Interviewer: The target is a SnoaL-like domain-containing protein.

Target sequence: MAAEGVPAAREALLRRMYEVFSTDERDTFVPHCLAPDVDWPNVLDGVRLHGREAVRAYWARQFAAGHPLVRLEALRPDDGDAVVATVRLGMRDAEDDHWAGTVEHVYRFGGDGLVTRMDVRAAASDA

Starting minibinder: MSERERRQRRFSLLFRAYLELAESRPEGMSMEEFLAEGPKTFIVDGETITLSAENFTEEDRQLAAMLNP

Backbone model:
Amino acid sequence: MAAEGVPAAREALLRRMYEVFSTDERDTFVPHCLAPDVDWPNVLDGVRLHGREAVRAYWARQFAAGHPLVRLEALRPDDGDAVVATVRLGMRDAEDDHWAGTVEHVYRFGGDGLVTRMDVRAAASDA
Amino acid sequence: MSERERRQRRFSLLFRAYLELAESRPEGMSMEEFLAEGPKTFIVDGETITLSAENFTEEDRQLAAMLNP
């Protein structure tokens, strides 16, 4: 997985976050990755979520409805001290894992090293 | 093409269509609200995909929510 130019601490934090997302460690990792006032998207509803508890509740609803899968494929730096993750998204059902496609997650960080904002955008190409 | 491969391709096309729907909607509007205004049609990999409120199933909602976990 490529991560050239990304500070080591940010790389480690993001790798761990994607590693634990679909596991029972997700909620315990929140204070170690998300700022208390994190600004996170809810693309389905067209709104922004504010704070750790709003994000935790959003994720709980997703896992109650299905089994989302995430795979971190690359990290790169971006303008404004941001880090861009190339992420493959999918869903697990009773028969198989279904990989839908790739998006970019754009992360901004606070002075304490925690994520203060994430934005989703289309990736340049699907593979 | 196997049935599994066909499902996978359809899943990928719908994902991309919902991503385009999200990018084309007015700010602050949910996908469901946008589809309630009428069907939306996109060309994805040369295929015509029409998204509509009538065909917005629970599977579609889960797929659209997956755009950002």
């Amino acid at each position: 997985m490529a991560a050239e130019g990304v500070p080591a601490a940010r790389e480690a934090l993001l790798r761990r976050m994607y590693e634990v997302f679909s596991t029972d460690e997700r909620d315990t990792f929140v204070p170690h990755c998300l700022a208390p006032d994190v600004d996170w998207p809810n693309v389905l509803d067209g709104v922004r979520l504010h704070g750790r508890e709003a994000v935790r509740a959003y994720w709980a609803r997703q896992f109650a409805a299905g089994h989302p899968l995430v795979r971190l494929e690359a990290l790169r730096p971006d303008d404004g001290d941001a880090v861009v993750a190339t992420v493959r998204l999918g869903m697990r059902d009773a028969e198989d894992d279904h990989w839908a496609g790739t998006v970019e997650h754009v992360y901004r960080f606070g002075g304490d090293g925690l994520v203060t904002r994430m934005d989703v955008r289309a990736a340049a190409s699907d593979a | 093409m196997s049935e599994r491969e066909r499902r996978q391709r359809r899943f990928s096309l719908l994902f991309r269509a919902y991503l385009e729907l999200a990018e084309s909607r007015p700010e602050g509007m949910s996908m469901e609200e946008f589809l309630a205004e009428g069907p939306k049609t996109f060309i994805v990999d040369g295929e015509t995909i029409t998204l509509s409120a009538e065909n917005f199933t629970e599977e579609d909602r889960q797929l659209a929510a997956m755009l950002n976990p």

Designer: Every structure and binding outcome here is a computed prediction, not a measurement.

Interviewer: The first round changes the binder's R to Q at position 7 and S to L at position 12. The arginine forms salt bridges with target D93 and E95, and the serine hydrogen-bonds to target A100's backbone. Is binding lost?

Designer: Yes, predicted binding declines, so the starting design remains the baseline. The glutamine finds no steady partner, and the leucine only rests against A100. Either polar loss could be responsible.

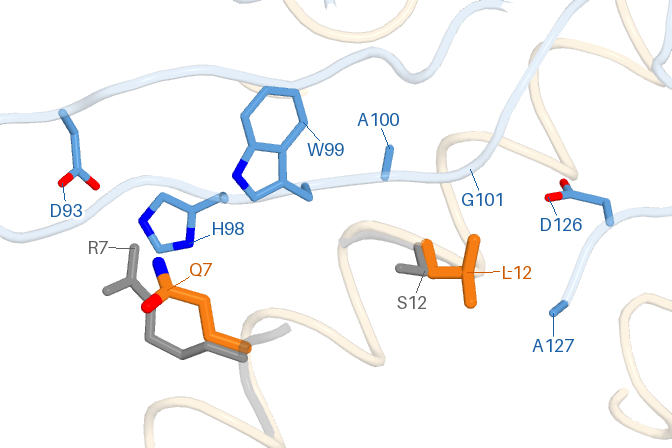
R to Q at position 7 and S to L at position 12, with old side chains gray, new ones orange, and target residues, including D93 and A100, blue. The close-ups each come from a single predicted structure, whose polar contacts are dashed; some don't hold up in repeat predictions, and the text doesn't count them.

Interviewer: How would F to M at position 15 change engagement? The ring lies against target L89, A100, G101 and V103.

Designer: It weakens predicted engagement. Methionine reaches only L89 and A100, suggesting that this strand surface needs the ring's breadth. Phenylalanine stays.

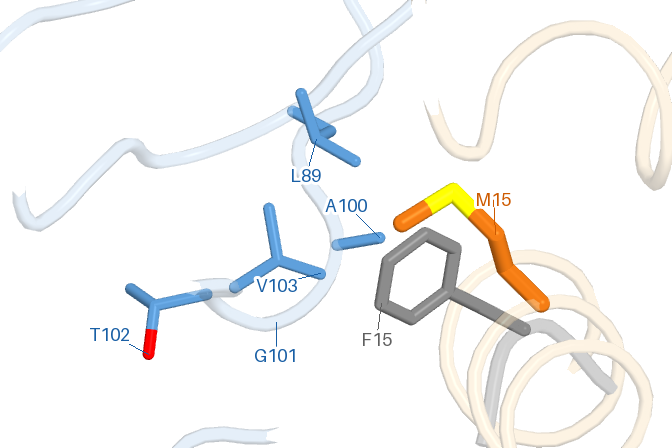
F to M at position 15, beside target L89, A100 and V103.

Interviewer: How do M to E at position 31 and P to L at position 69 alter recognition? The methionine touches target V43 and L44. The proline meets target F21, V70, L89 and H105.

Designer: Predicted recognition worsens sharply, and both are dropped. The binder cannot be placed reliably, so there are no contacts to show which change is responsible.

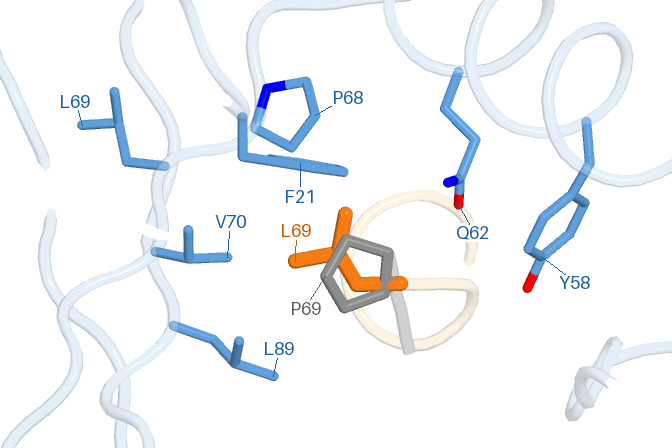
P to L at position 69, near target F21, V70 and L89.

Interviewer: Is binding lost with N to S at position 68? The asparagine hydrogen-bonds to target P41, V43 and Y58 and touches V120.

Designer: No, predicted binding improves, and serine joins the baseline. It keeps those bonds but gives up V120. A smaller polar residue may fit more easily here.

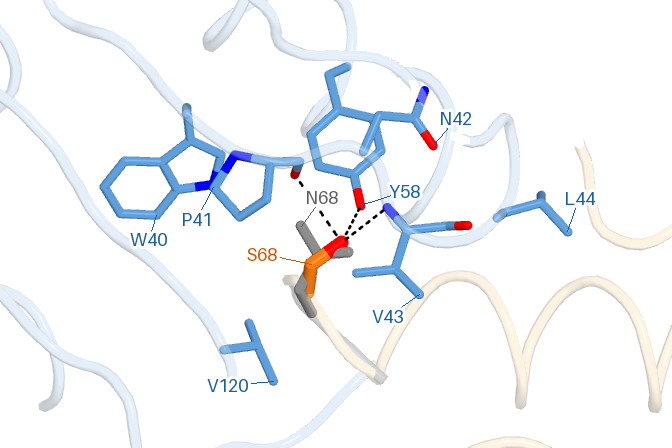
N to S at position 68, among target P41, V43 and Y58.

Interviewer: How would R to K at position 4 and M to W at position 31 change engagement? The arginine pairs with target D96, while the methionine touches target L44 and shares a backbone hydrogen bond with it.

Designer: They greatly weaken modelled engagement, so neither stays. Lysine preserves the salt bridge. Tryptophan still touches L44 but bonds to target V43's backbone instead. Its bulk may disturb the fit along that loop, though the changes aren't separated.

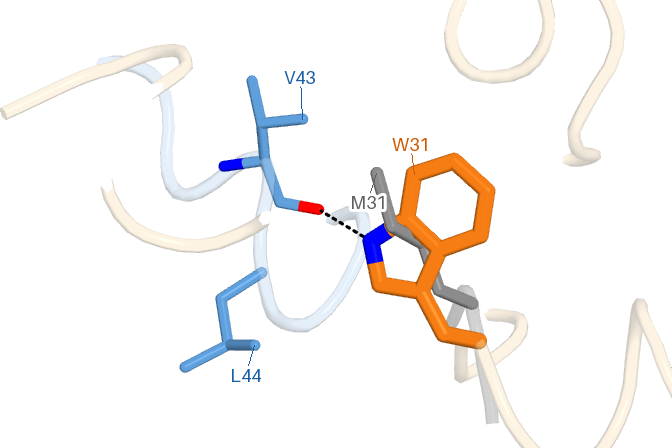
M to W at position 31, beside target V43 and L44.

Interviewer: How does F to V at position 56 alter recognition? This loop phenylalanine only grazes target L44.

Designer: Recognition is predicted to worsen, and the baseline holds. Valine makes no lasting contact, and binder R61 loses L44. The ring may help position other binder residues.

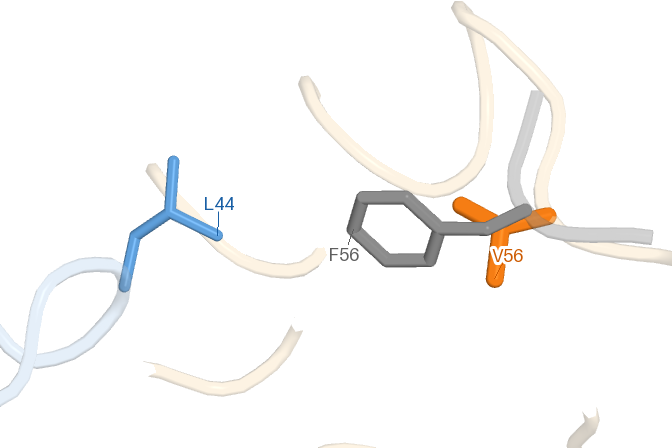
F to V at position 56, near target L44.

Interviewer: Is binding lost with E to R at position 20 and P to I at position 69? The glutamate has no steady target partner. The proline sits among target F21, V70, L89 and H105, its backbone bonded to W40 and W59.

Designer: No, the prediction is a gain, and both enter the baseline. Isoleucine keeps those bonds and contacts target Y18, F21 and H105, while binder L67's backbone gains a bond to H105. Binder S68 loses its bonds to target V43 and Y58. The arginine makes no steady contact, so a better fit in the aromatic pocket is plausible but unproven.

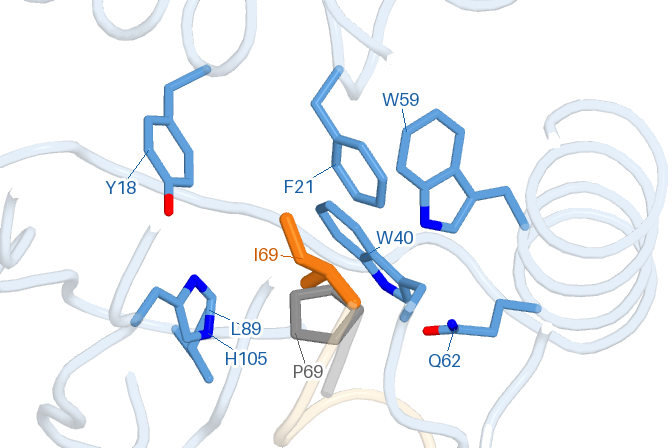
P to I at position 69, among target Y18, F21 and H105.

Interviewer: How would E to I at position 23 and Q to L at position 62 change engagement? The glutamate brushes target A122, and the glutamine touches target A65 and bonds to its backbone.

Designer: They leave predicted engagement about the same, and neither is kept. Isoleucine settles against A122, and leucine against target Q62, G66 and M91. New packing may offset the lost hydrogen bond.

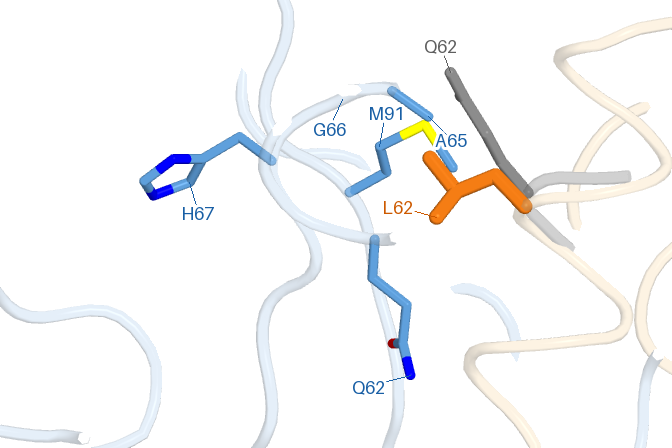
Q to L at position 62, near target Q62, G66 and M91.

Interviewer: How does L to M at position 67 alter recognition? The leucine touches target V43, and its backbone bonds to target H105.

Designer: Modelled recognition improves, so methionine is carried forward. Both contacts persist, binder A65 now meets target Y58, and binder S68's backbone bonds to target W40. The unbranched chain may let its neighbours settle better.

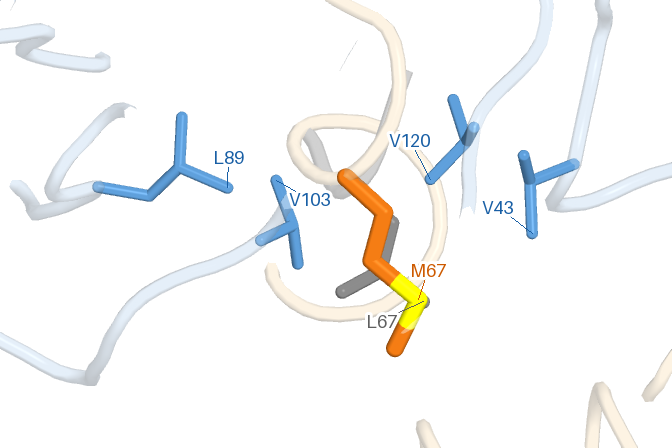
L to M at position 67, among target V43, V103 and V120.

Interviewer: Is binding lost with M to F at position 31, where methionine holds target L44 through packing and a backbone bond?

Designer: No, it's predicted to be preserved, though the baseline keeps methionine. Phenylalanine retains both interactions and adds target V43, so this ring seems to fit without a clear benefit.

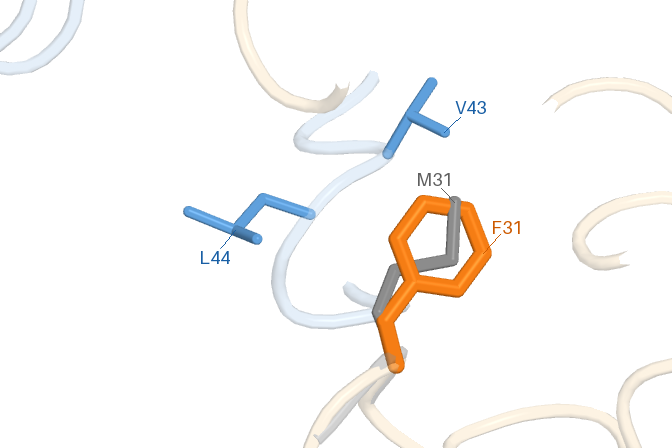
M to F at position 31, beside target V43 and L44.

Interviewer: How would A to F at position 22 and Q to M at position 62 change engagement? The alanine skims target V43. The glutamine bonds to target A65's backbone and touches M91.

Designer: They weaken computed engagement severely, and both are discarded. The binder shifts, with the new ring on target V43 and G46 and the methionine on L44. Binder F11 loses target H98 and W99. That displacement probably matters, but either change could cause it.

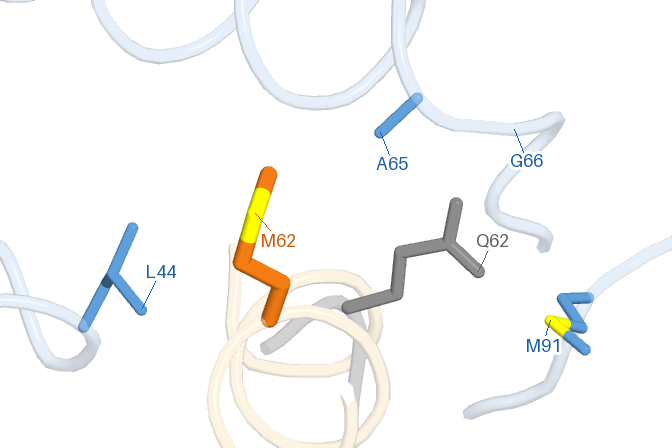
Q to M at position 62, with target L44, A65 and M91.

Interviewer: How do Q to V at position 8 and R to F at position 25 alter recognition? The old side chains hydrogen-bond to the target backbone at W99 and V43, respectively.

Designer: Predicted recognition worsens, so neither stays. Valine leans on target H98, and phenylalanine scarcely reaches V43 and G46. Neither side chain can hydrogen-bond, which likely contributes.

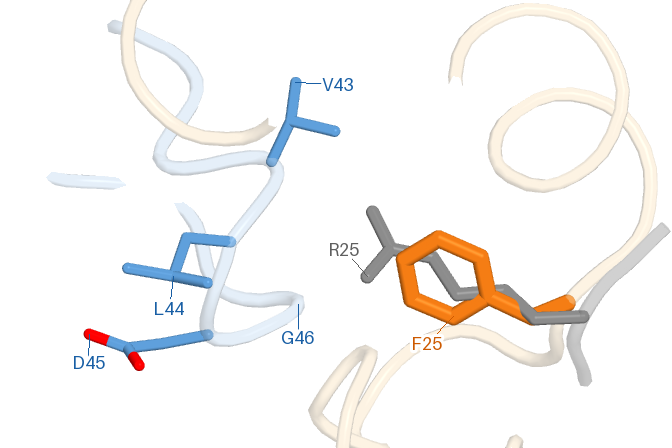
R to F at position 25, near target V43 and G46.

Interviewer: Is binding lost with G to S at position 28 and I to Y at position 69? The glycine grazes target D45 and G46, and the isoleucine nestles among target Y18, F21 and H105.

Designer: Yes, predicted binding falls steeply, and the baseline stands. Serine has no steady partner. Tyrosine adds packing with target W40, V70 and M118 and bonds to Y107, but binder M31 and A64 lose target L44. An overfilled pocket or a loop that needs glycine could explain it.

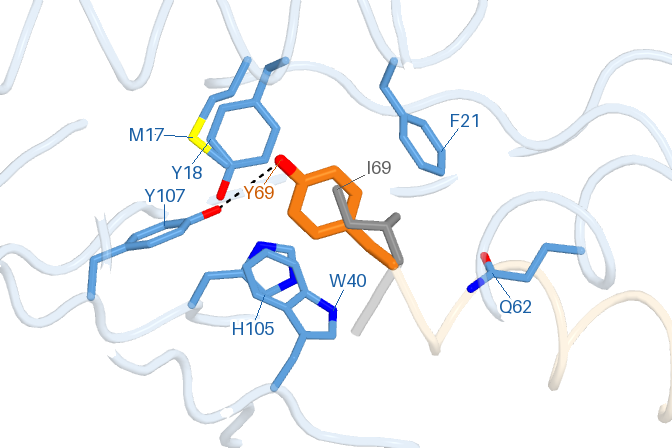
I to Y at position 69, among target Y18, F21 and Y107.

Interviewer: How would Q to L at position 62 change engagement on its own? The glutamine still contacts target A65 and M91.

Designer: It leaves modelled engagement essentially unchanged, so glutamine remains. Leucine touches target Q62, G66, P68 and M91, apparently an even trade for the hydrogen bond.

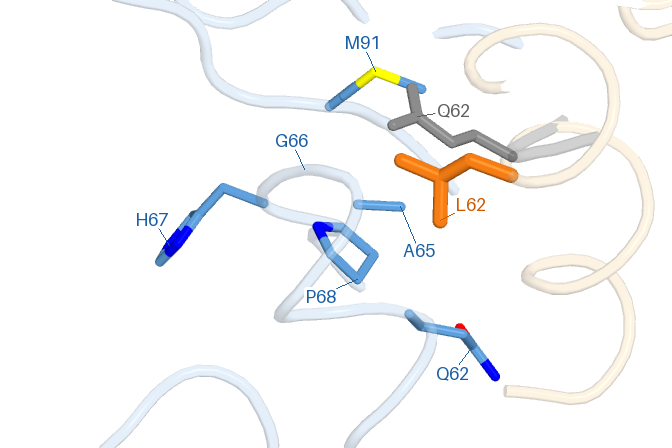
Q to L at position 62, beside target G66, P68 and M91.

Interviewer: How does S to N at position 68 alter recognition? The serine touches target P41 and hydrogen-bonds with it and W40.

Designer: Recognition is predicted to be far worse, so serine stays. Asparagine reaches target V43, Y58 and V120 but loses the W40 bond, and binder A64 and A65 shed contacts. The larger residue seems to gain contacts at its neighbours' expense.

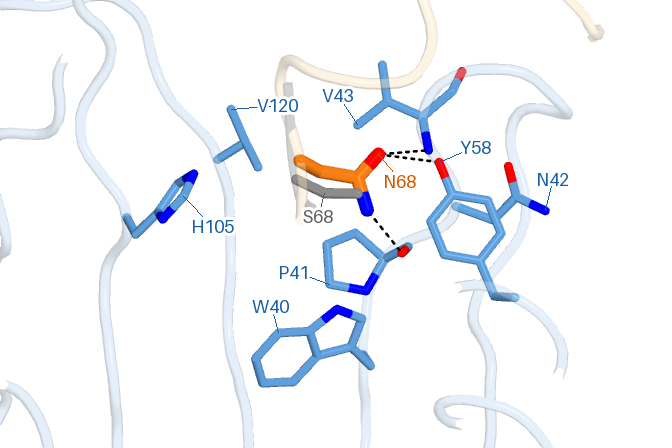
S to N at position 68, among target W40, P41 and Y58.

Interviewer: Is binding lost with Q to S at position 8 and L to Y at position 63? The glutamine bonds to target W99's backbone, and the leucine brushes target A100.

Designer: Yes, computed binding declines, and both are dropped. Serine bonds to target H98 instead, and tyrosine has no stable contact. Both replacements at position 8 lose the W99 bond, hinting that glutamine's reach matters, though neither comes alone.

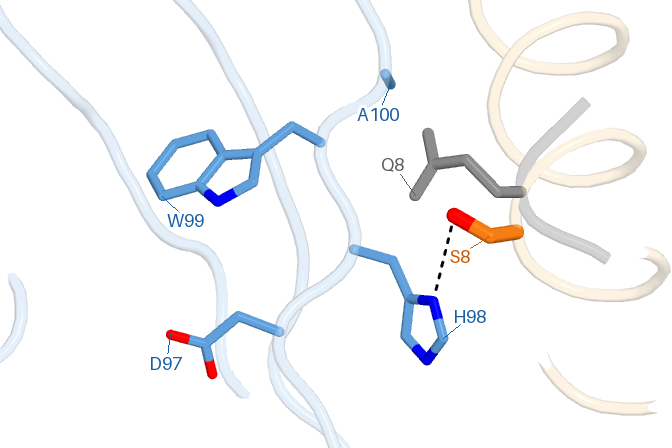
Q to S at position 8, near target H98 and W99.

Interviewer: How would S to D at position 12 change engagement? The serine bonds to target A100's backbone.

Designer: It weakens predicted engagement, so serine is retained. Aspartate touches A100 but bonds to target G101's backbone. This spot may prefer a small hydroxyl, which can donate a hydrogen bond as neither aspartate nor leucine can.

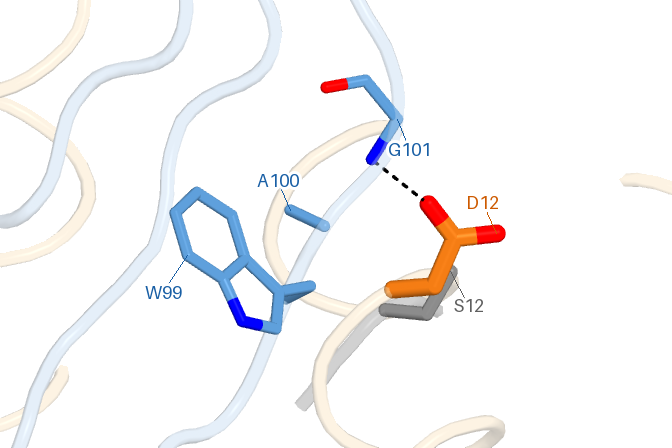
S to D at position 12, beside target A100 and G101.

Interviewer: How do A to F at position 22 and M to F at position 31 alter recognition? The alanine hardly reaches target V43, and the methionine holds target L44.

Designer: Predicted recognition improves, and both are kept. Binder F22 spans target V43 and V120, while binder F31 covers V43 and L44 with its backbone bond intact. Since F31 alone is neutral, F22 probably supplies the gain by covering those valines, perhaps with F31's help. The earlier setback with F22 then points to methionine at position 62, or to that pairing.

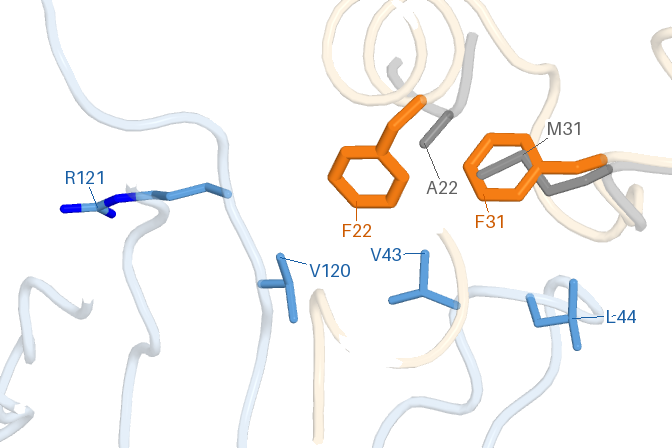
A to F at position 22 and M to F at position 31, with target V43, L44 and V120.

Interviewer: Which design is best overall?

Designer: This last one, predicted to bind far better than the start, with a confidently modelled interface. It carries R20, F22, F31, M67, S68 and I69.

Final sequence: MSERERRQRRFSLLFRAYLRLFESRPEGMSFEEFLAEGPKTFIVDGETITLSAENFTEEDRQLAAMMSI

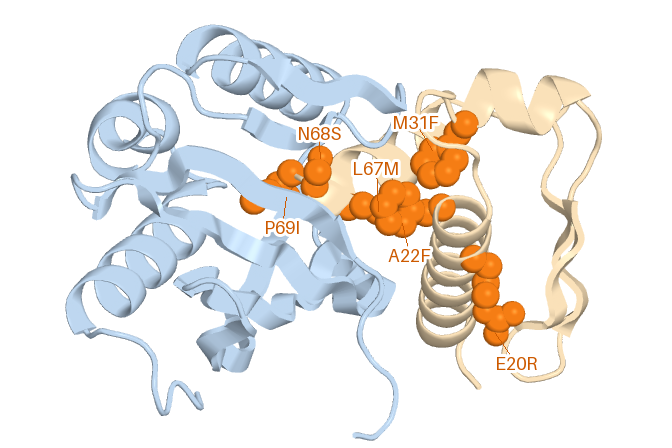
The final complex, with the target pale blue, the binder pale orange, and side chains that differ from the start as orange spheres.

Interviewer: What does this target want from a binder?

Designer: The predictions favor aromatic rings at binder positions 11 and 15, over the target strands around A100. They also favor hydrophobic cover for target V43 and L44 from binder F22, M67 and either M or F at position 31. At the binder's tip, they prefer a small serine at 68 and, tentatively, isoleucine at 69 in the aromatic pocket. Polar binder residues R4, Q8, S12 and R25 appear worth keeping, while position 62 accepts glutamine or leucine.

They argue against removing the rings at binder positions 15 and 56, or placing aspartate at 12 or asparagine at 68. Paired changes also cast doubt on tryptophan or glutamate at 31, methionine at 62, and leucine or tyrosine at 69. Extra bulk is disfavored where it costs neighbouring residues their contacts.